Biochemist: The target is flagellar protein FlgN from an unclassified Devosia: MTSEQTELDTQFGFLITLMTELTALLDRENRALEAGLRTSLAFAAERTHERKAELSAELETWVSQVRSGQINLGLASPDVREQVTASSEALDAVVKENMERLKAGIETTRTRVEAIMSAIREQATSEGAYDATGRRARISDAPSSLLV

The starting nanobody, numbered sequentially along its chain: QVQLQESGGGLVQPGSSLRLSCAASGFTIDDYFMHWVRQAPGKGPEWVSIIGSSGDATNYATSVKGRFSISRDNPSKTLYLQMNSLRPEDSAVYYCARGESPFQPVSELMNSEYRGQGTQVTVSS

The predicted pose of the binder on its target:
């Protein structure tokens, strides 16, 4: 193995490890989203979002260098190319799951807010009738921005 | 002072196992990718392994894959290299190093101020 091959192995070792770590972080987020809102909020409070952004930025730098031809994956050994492909496929799968779980969470929240607002509207209609003096029975305390 | 200190090397017979440790002082390793590199006398440095900050993501040089296992314990600020099925060609000084960037060549790891003093591993019958 030449000195140049050792440098390539180091570079692709970084890439493979970077993709694997980002996959693990997104998988942890997917498990938190699966477990529900309380667990998702606890996960969001951790420093993992900062780490995810850092790893994503480093990966974007790698992709840019591959696209520009500064790094040529074709020079990697067959074993390294297989690892890059496998790591890329694993990352892609977990990203797709992450997008689906985030979408499902938004739909569930929308449905719950709609049900709450419907119940509040029904209660306000029943209580919003004026008495014989024209005085309103009471003002609704419903949250004004559940959809922000 | 930021320091890395390797330990656990020694003289062993082929087929033996050794576990190297690398203790960090003056910083936490939590947010850093960490490396093992090695250098045999009269040879250029060779990258051995890398581990991601959480400890779940690892990779190895082809020459050691399946025999060596890298791990870390972030609370104790310690990096490990479990070396099994040792061969004479594994004889080298082993260094731990903090990863600074995704494009860091082995020569930068070896010249980094965040590299340890090394521990000698000798595999001889």
């Amino acid at each position: 193995m030449t000195s140049e091959q050792t440098e390539l192995d180091t570079q692709f070792g970084f890439l493979i490890t970077l993709m694997t770590e980002l996959t693990a972080l997104l998988d942890r987020e997917n498990r938190a989203l699966e477990a529900g809102l309380r667990t998702s909020l606890a996960f969001a409070a951790e420093r993992t979002h900062e780490r995810k952004a850092e790893l994503s930025a480093e990966l974007e730098t790698w992709v840019s260098q591959v696209r520009s031809g500064q790094i040529n994956l074709g020079l990697a050994s067959p074993d390294v190319r297989e690892q890059v492909t496998a790591s890329s496929e694993a990352l892609d799968a977990v990203v797709k799951e992450n997008m689906e779980r985030l979408k499902a969470g938004i739909e569930t929240t929308r449905t719950r807010v709609e049900a709450i607002m419907s119940a509040i509207r029904e209660q306000a209609t029943s209580e919003g009738a004026y008495d014989a003096t024209g005085r309103r029975a009471r003002i609704s305390d419903a949250p004004s921005s559940l959809l922000v | 002072q930021v320091q890395l200190q390797e330990s656990g090397g020694g003289l062993v017979q082929p087929g033996s196992s050794l576990r190297l440790s690398c203790a960090a002082s003056g910083f936490t390793i939590d947010d850093y990718f960490m490396h093992w590199v090695r250098q045999a006398p009269g040879k250029g440095p060779e990258w051995v392994s890398i581990i991601g900050s959480s400890g779940d993501a690892t990779n190895y040089a082809t020459s050691v894959k399946g025999r060596f296992s890298i791990s870390r314990d972030n609370p104790s600020k310690t990096l490990y290299l479990q070396m099994n099925s040792l061969r004479p060609e594994d004889s080298a000084v082993y260094y731990c190093a903090r990863g600074e960037s995704p494009f860091q060549p082995v020569s930068e790891l070896m010249n980094s101020e965040y590299r340890g003093q090394g521990t000698q591993v000798t595999v001889s019958s």

Structural biologist: All structures and effects here are computed predictions, not measurements.

Biochemist: What does V106D do in CDR3?

Structural biologist: It is predicted to diminish binding. Valine only grazes target T6, E7 and T10, and the variant cannot be placed reliably. Repulsion between aspartate and E7 is a plausible cause.

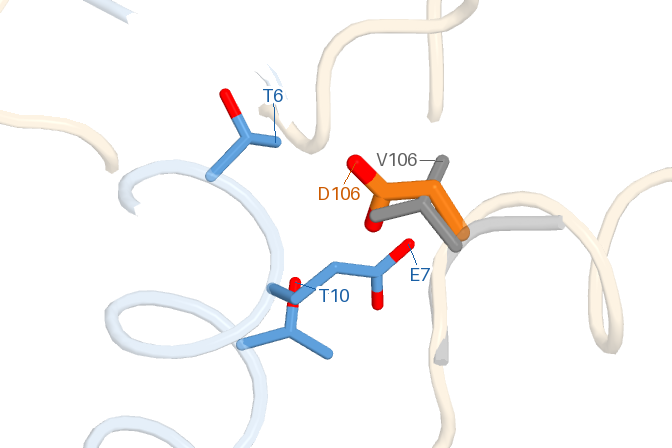
V106D overlaid on the earlier pose, with the old side chain gray, the new orange, and target T6, E7 and T10 blue. Throughout, dashed lines are the polar contacts of just the one model drawn; the text follows the consensus of the predictions, so the two can differ.

Biochemist: And A57V+P102L, in CDR2 and CDR3?

Structural biologist: The pair is computed to be unfavorable. Alanine rests against target T17, T20 and E21, and proline against target W62. Branched valine might crowd its site, but without a dependable pose, neither substitution can be singled out.

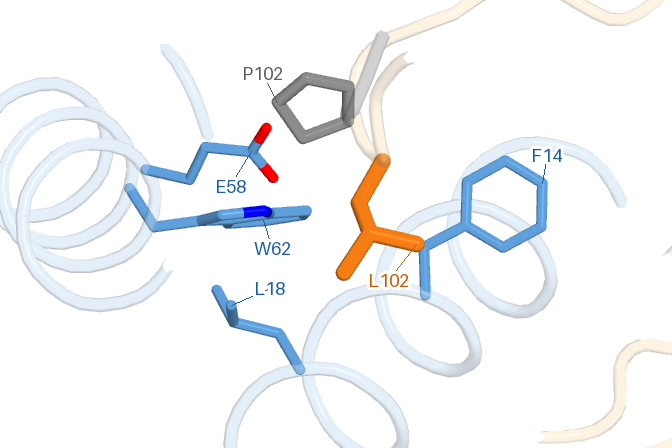
P102L beside target F14, L18, E58 and W62.

Biochemist: What about S53G+A57V+F103N, in the same loops?

Structural biologist: The predicted effect is negative, so the starting design remains the incumbent. Serine hydrogen-bonds to target E21 and R51, while phenylalanine lies against target T61, W62, Q65 and I71. Losing the serine hydroxyl could matter, as could enlarging the alanine, but the new arrangement is uncertain.

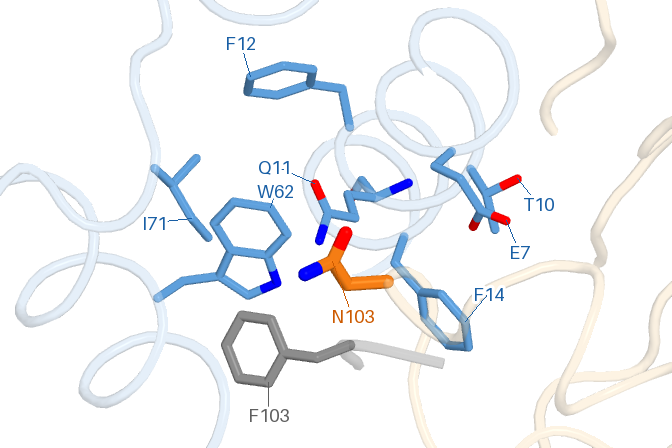
F103N overlaid on the earlier pose, near target Q11, W62 and I71.

Biochemist: How does P105H fare in CDR3?

Structural biologist: It is predicted to boost binding and is carried forward. Proline scarcely reaches target E7, whereas histidine presses against it and forms a hydrogen bond. Offering that carboxylate a donor may explain the gain in this background.

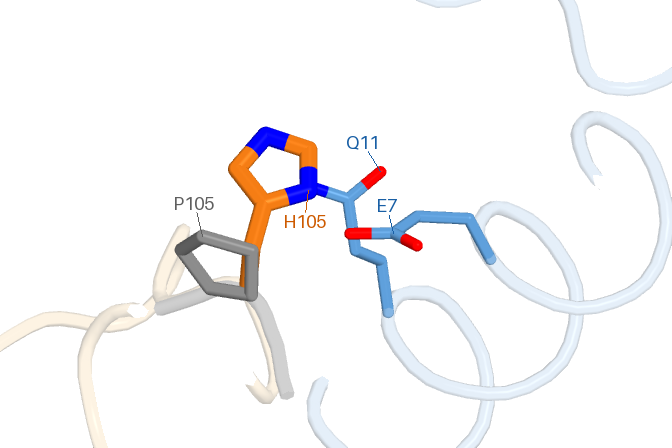
P105H beside target E7 and Q11.

Biochemist: What follows from F33L+A57L+H105N, one in each CDR?

Structural biologist: This step is computed to be strongly unfavorable, with no trustworthy pose. It removes an aromatic ring from target T17, L18, E21 and L55, enlarges the closely packed alanine, and replaces the histidine bonded to target E7. Any of these could contribute.

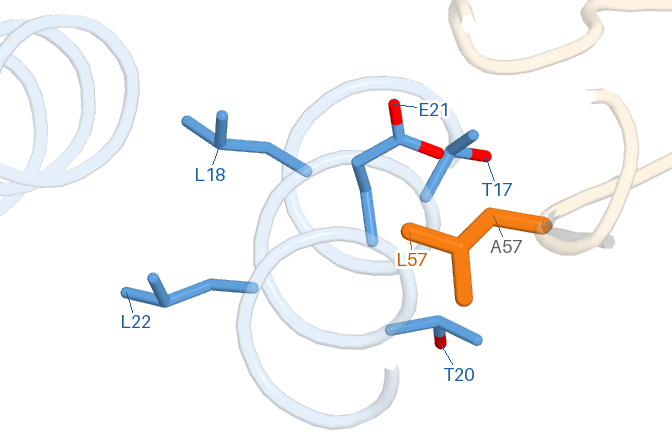
A57L overlaid on the earlier pose, near target T17, T20 and E21.

Biochemist: And I50E+T58D in CDR2?

Structural biologist: They are predicted to diminish binding sharply. Isoleucine covers target F14 and T17, while threonine just brushes T17. The new contacts are unclear, but burying a charge against an aromatic surface would probably be costly.

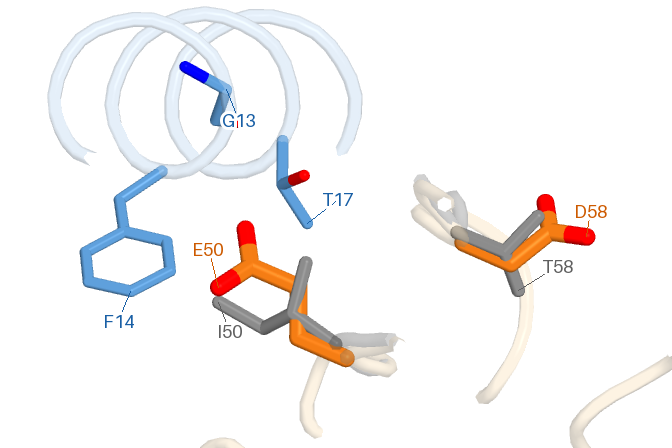
I50E+T58D overlaid on the earlier pose, near target G13, F14 and T17.

Biochemist: What does G99H+F103N do in CDR3?

Structural biologist: The predicted effect is strongly positive, making this the incumbent. Glycine has no stable contact, but histidine reaches target F14. Asparagine gives up phenylalanine's packing with target T61 and W62, stays against Q65 and I71, and adds a hydrogen bond to Q11 and a backbone-mediated one to Q65. Binder F33 also meets F14 as binder H35 and W47 leave it. Both the added ring and the polar pairing could help, and their shares cannot be separated.

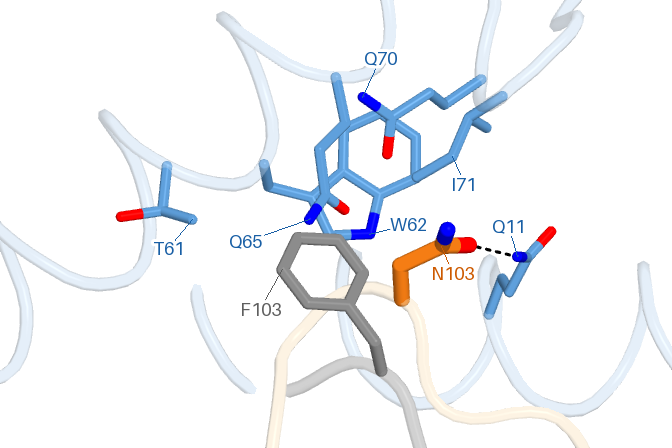
F103N beside target Q11, W62, Q65 and I71.

Biochemist: How about F33V+H99F+N103Q?

Structural biologist: It is computed to be highly unfavorable, leaving the pose unresolved. Valine offers less surface to the target patch around T17 and L18, phenylalanine removes histidine's polarity beside target F14, and glutamine may be too long for asparagine's hydrogen bonds.

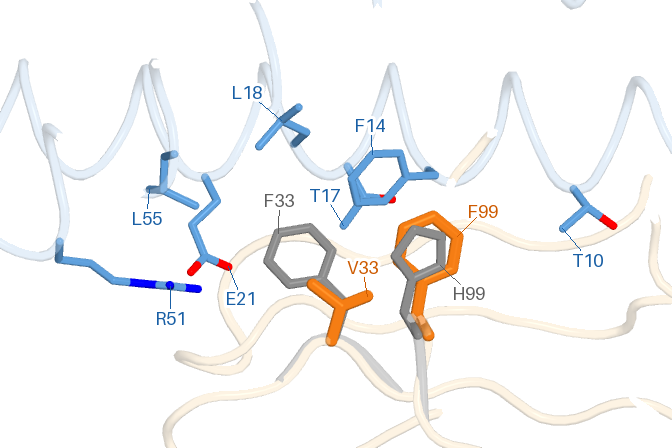
F33V+H99F overlaid on the earlier pose, near target F14, T17, L18 and L55.

Biochemist: And D31Q+A57R+H105K, across the three CDRs?

Structural biologist: The predicted effect is strongly negative, and the placement is doubtful. Aspartate sits near the like-charged target E54 but forms a salt bridge with target R47, which glutamine cannot replace. Arginine may overfill alanine's site, and lysine may not reproduce histidine's fit against target E7.

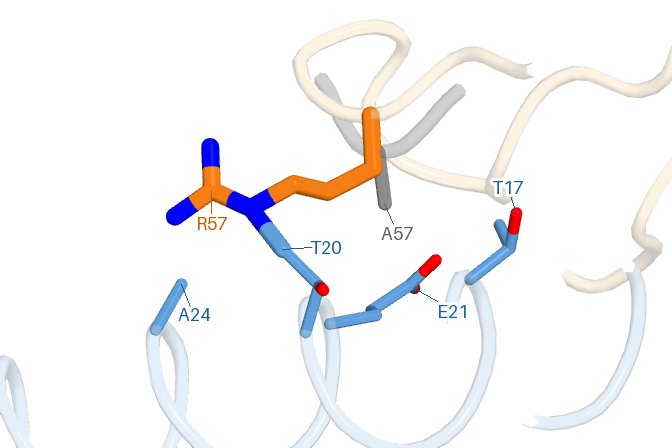
A57R beside target T17, T20, E21 and A24.

Biochemist: What happens with S53D+H99G+H105P?

Structural biologist: It is predicted to diminish binding. Removing the histidines loses their packing against target F14 and hydrogen bond to target E7, although binder H35 and W47 return to F14. Aspartate trades serine's hydrogen bonds for a salt bridge with target R51, while bringing negative charge near target E21.

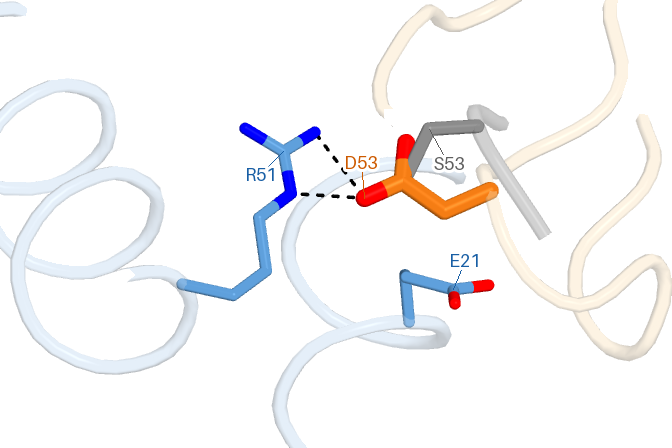
S53D beside target E21 and R51.

Biochemist: And G52R+P102F, in CDR2 and CDR3?

Structural biologist: The pair is computed to be very unfavorable. Glycine lies just within reach of target T17 and E21, and proline nestles against target F14, T61 and W62. No convincing pose emerges, perhaps because one or both replacements need too much room.

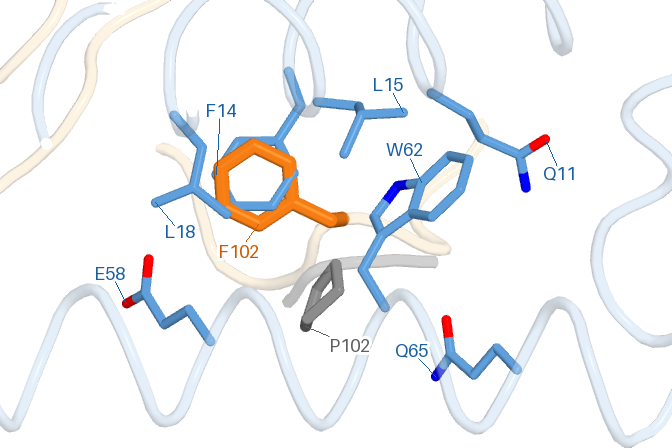
P102F overlaid on the earlier pose, near target F14, L18 and W62.

Biochemist: What does E108A do in CDR3?

Structural biologist: The predicted effect is neutral, so the incumbent stays. Neither side chain engages the target consistently, and new hydrogen bonds from binder S54 to target E21 bring no evident advantage.

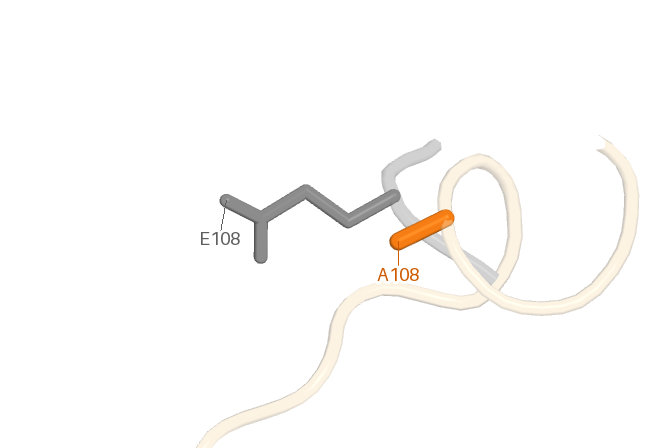
E108A, with no target residue close enough to draw.

Biochemist: How does S53D+P102L+Q104E compare?

Structural biologist: Predicted binding is about unchanged, and the set is not kept. Aspartate again bridges to target R51 while sitting near E21. Leucine spreads across target F14, L15, L18, E58 and W62, with a backbone hydrogen bond to E58, and binder position 104 stays peripheral. Gains and costs may cancel.

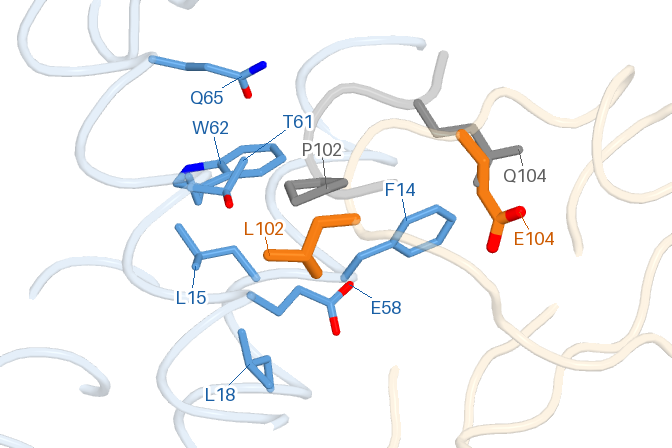
P102L+Q104E beside target F14, L15, L18, E58 and W62.

Biochemist: And E113K in CDR3?

Structural biologist: It is computed to be neutral and is not adopted here. Neither residue holds a target contact, which probably explains why reversing the charge matters little.

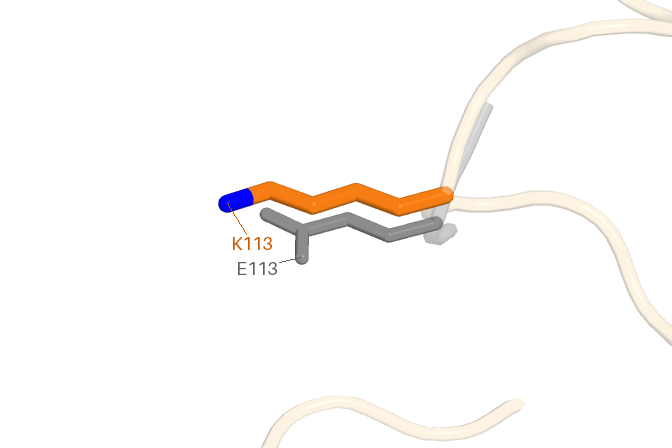
E113K, with no target residue near enough to show.

Biochemist: What about F33M in CDR1?

Structural biologist: It is predicted to leave binding much the same, so the incumbent stands. Methionine keeps target T17 and L18 but loses F14, E21 and L55. The pose shifts, and binder S53 loses its bond to target R51. Binder H35 and W47 settle against F14, possibly compensating.

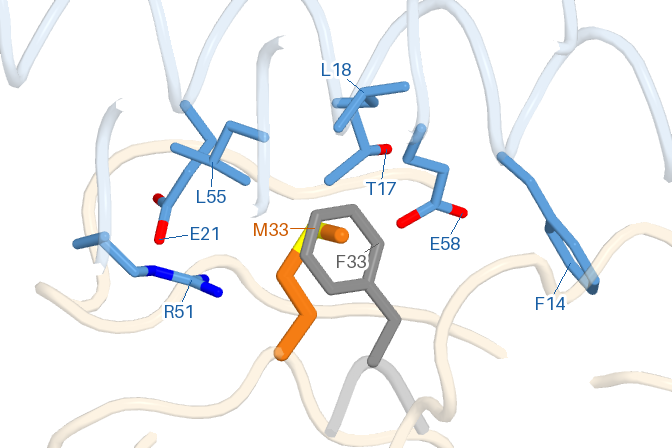
F33M beside target F14, T17, L18, E21 and L55.

Biochemist: And I50W+G52L+A57G, all in CDR2?

Structural biologist: They are predicted to diminish binding greatly, with no reliable placement. Isoleucine fits against target G13, F14 and T17. Tryptophan and leucine may be too bulky for that helix face, while A57G removes a packing methyl group.

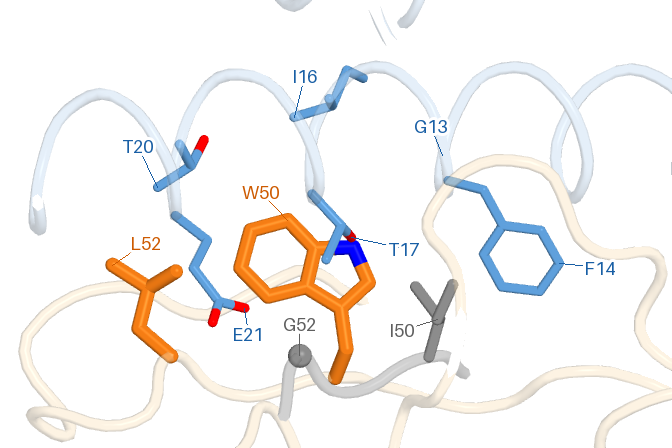
I50W+G52L overlaid on the earlier pose, near target G13, F14, T17 and E21.

Biochemist: What does I29F+H105P+E113K do, in CDR1 and CDR3?

Structural biologist: It is computed to be favorable and becomes the incumbent. Binder positions 29 and 113 lack stable target contacts before and after, and proline surrenders the hydrogen bond to target E7. Binder H35 and W47 replace F33 and P102 against target F14, and binder S54 gains a backbone hydrogen bond to target E21. These contacts do not clearly explain the gain.

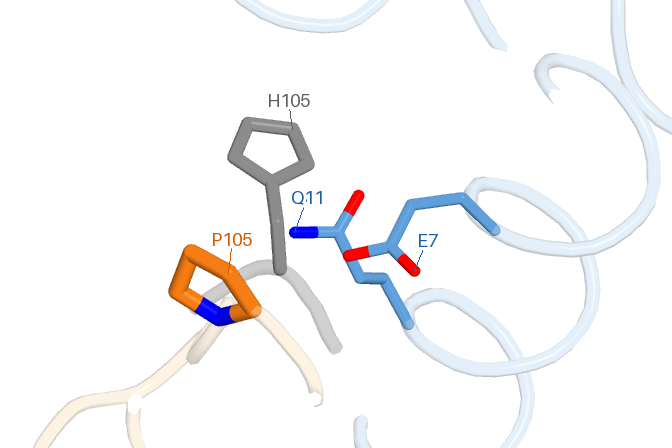
H105P beside target E7 and Q11.

Biochemist: Which design ranks highest overall?

Structural biologist: The one carrying I29F+G99H+F103N+E113K, predicted to bind far better than the start, with a confidently modelled interface: QVQLQESGGGLVQPGSSLRLSCAASGFTFDDYFMHWVRQAPGKGPEWVSIIGSSGDATNYATSVKGRFSISRDNPSKTLYLQMNSLRPEDSAVYYCARHESPNQPVSELMNSKYRGQGTQVTVSS

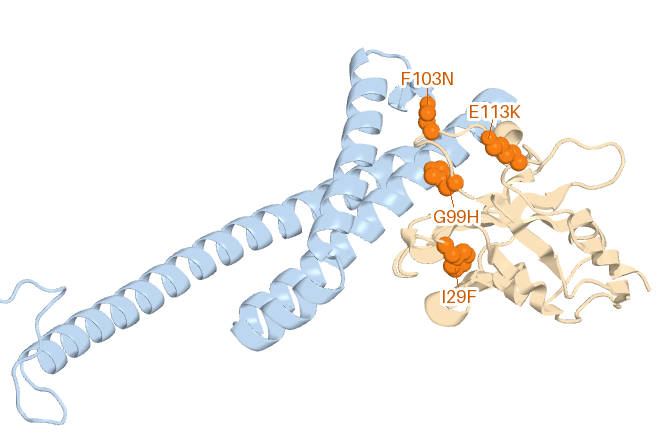
The final complex, with the target pale blue, the binder pale orange, and side chains differing from the start as orange spheres.

Biochemist: What does this target want from a binder?

Structural biologist: The predictions favor covering the target's helical patch of F14, T17 and L18 with nonpolar or ring-bearing side chains: binder F33, H35, W47, I50 and H99. Methionine is tolerated at 33.

Around that patch, they favor polar partners: binder D31 for target R47 and R51, binder S53 and S54 for target E21, and binder D56 for target R28. In CDR3, P102 meets target T61 and W62, while the short amide of N103 hydrogen-bonds with target Q11 and Q65, though its benefit appears only alongside H99. Histidine at binder position 105 helps in one background but is dispensable.

The predictions argue against aspartate at binder position 106. More tentatively, since those substitutions come in groups, they disfavor charge or great bulk at 50 and shorter branched residues at 33, and favor keeping glycine at 52 and alanine at 57.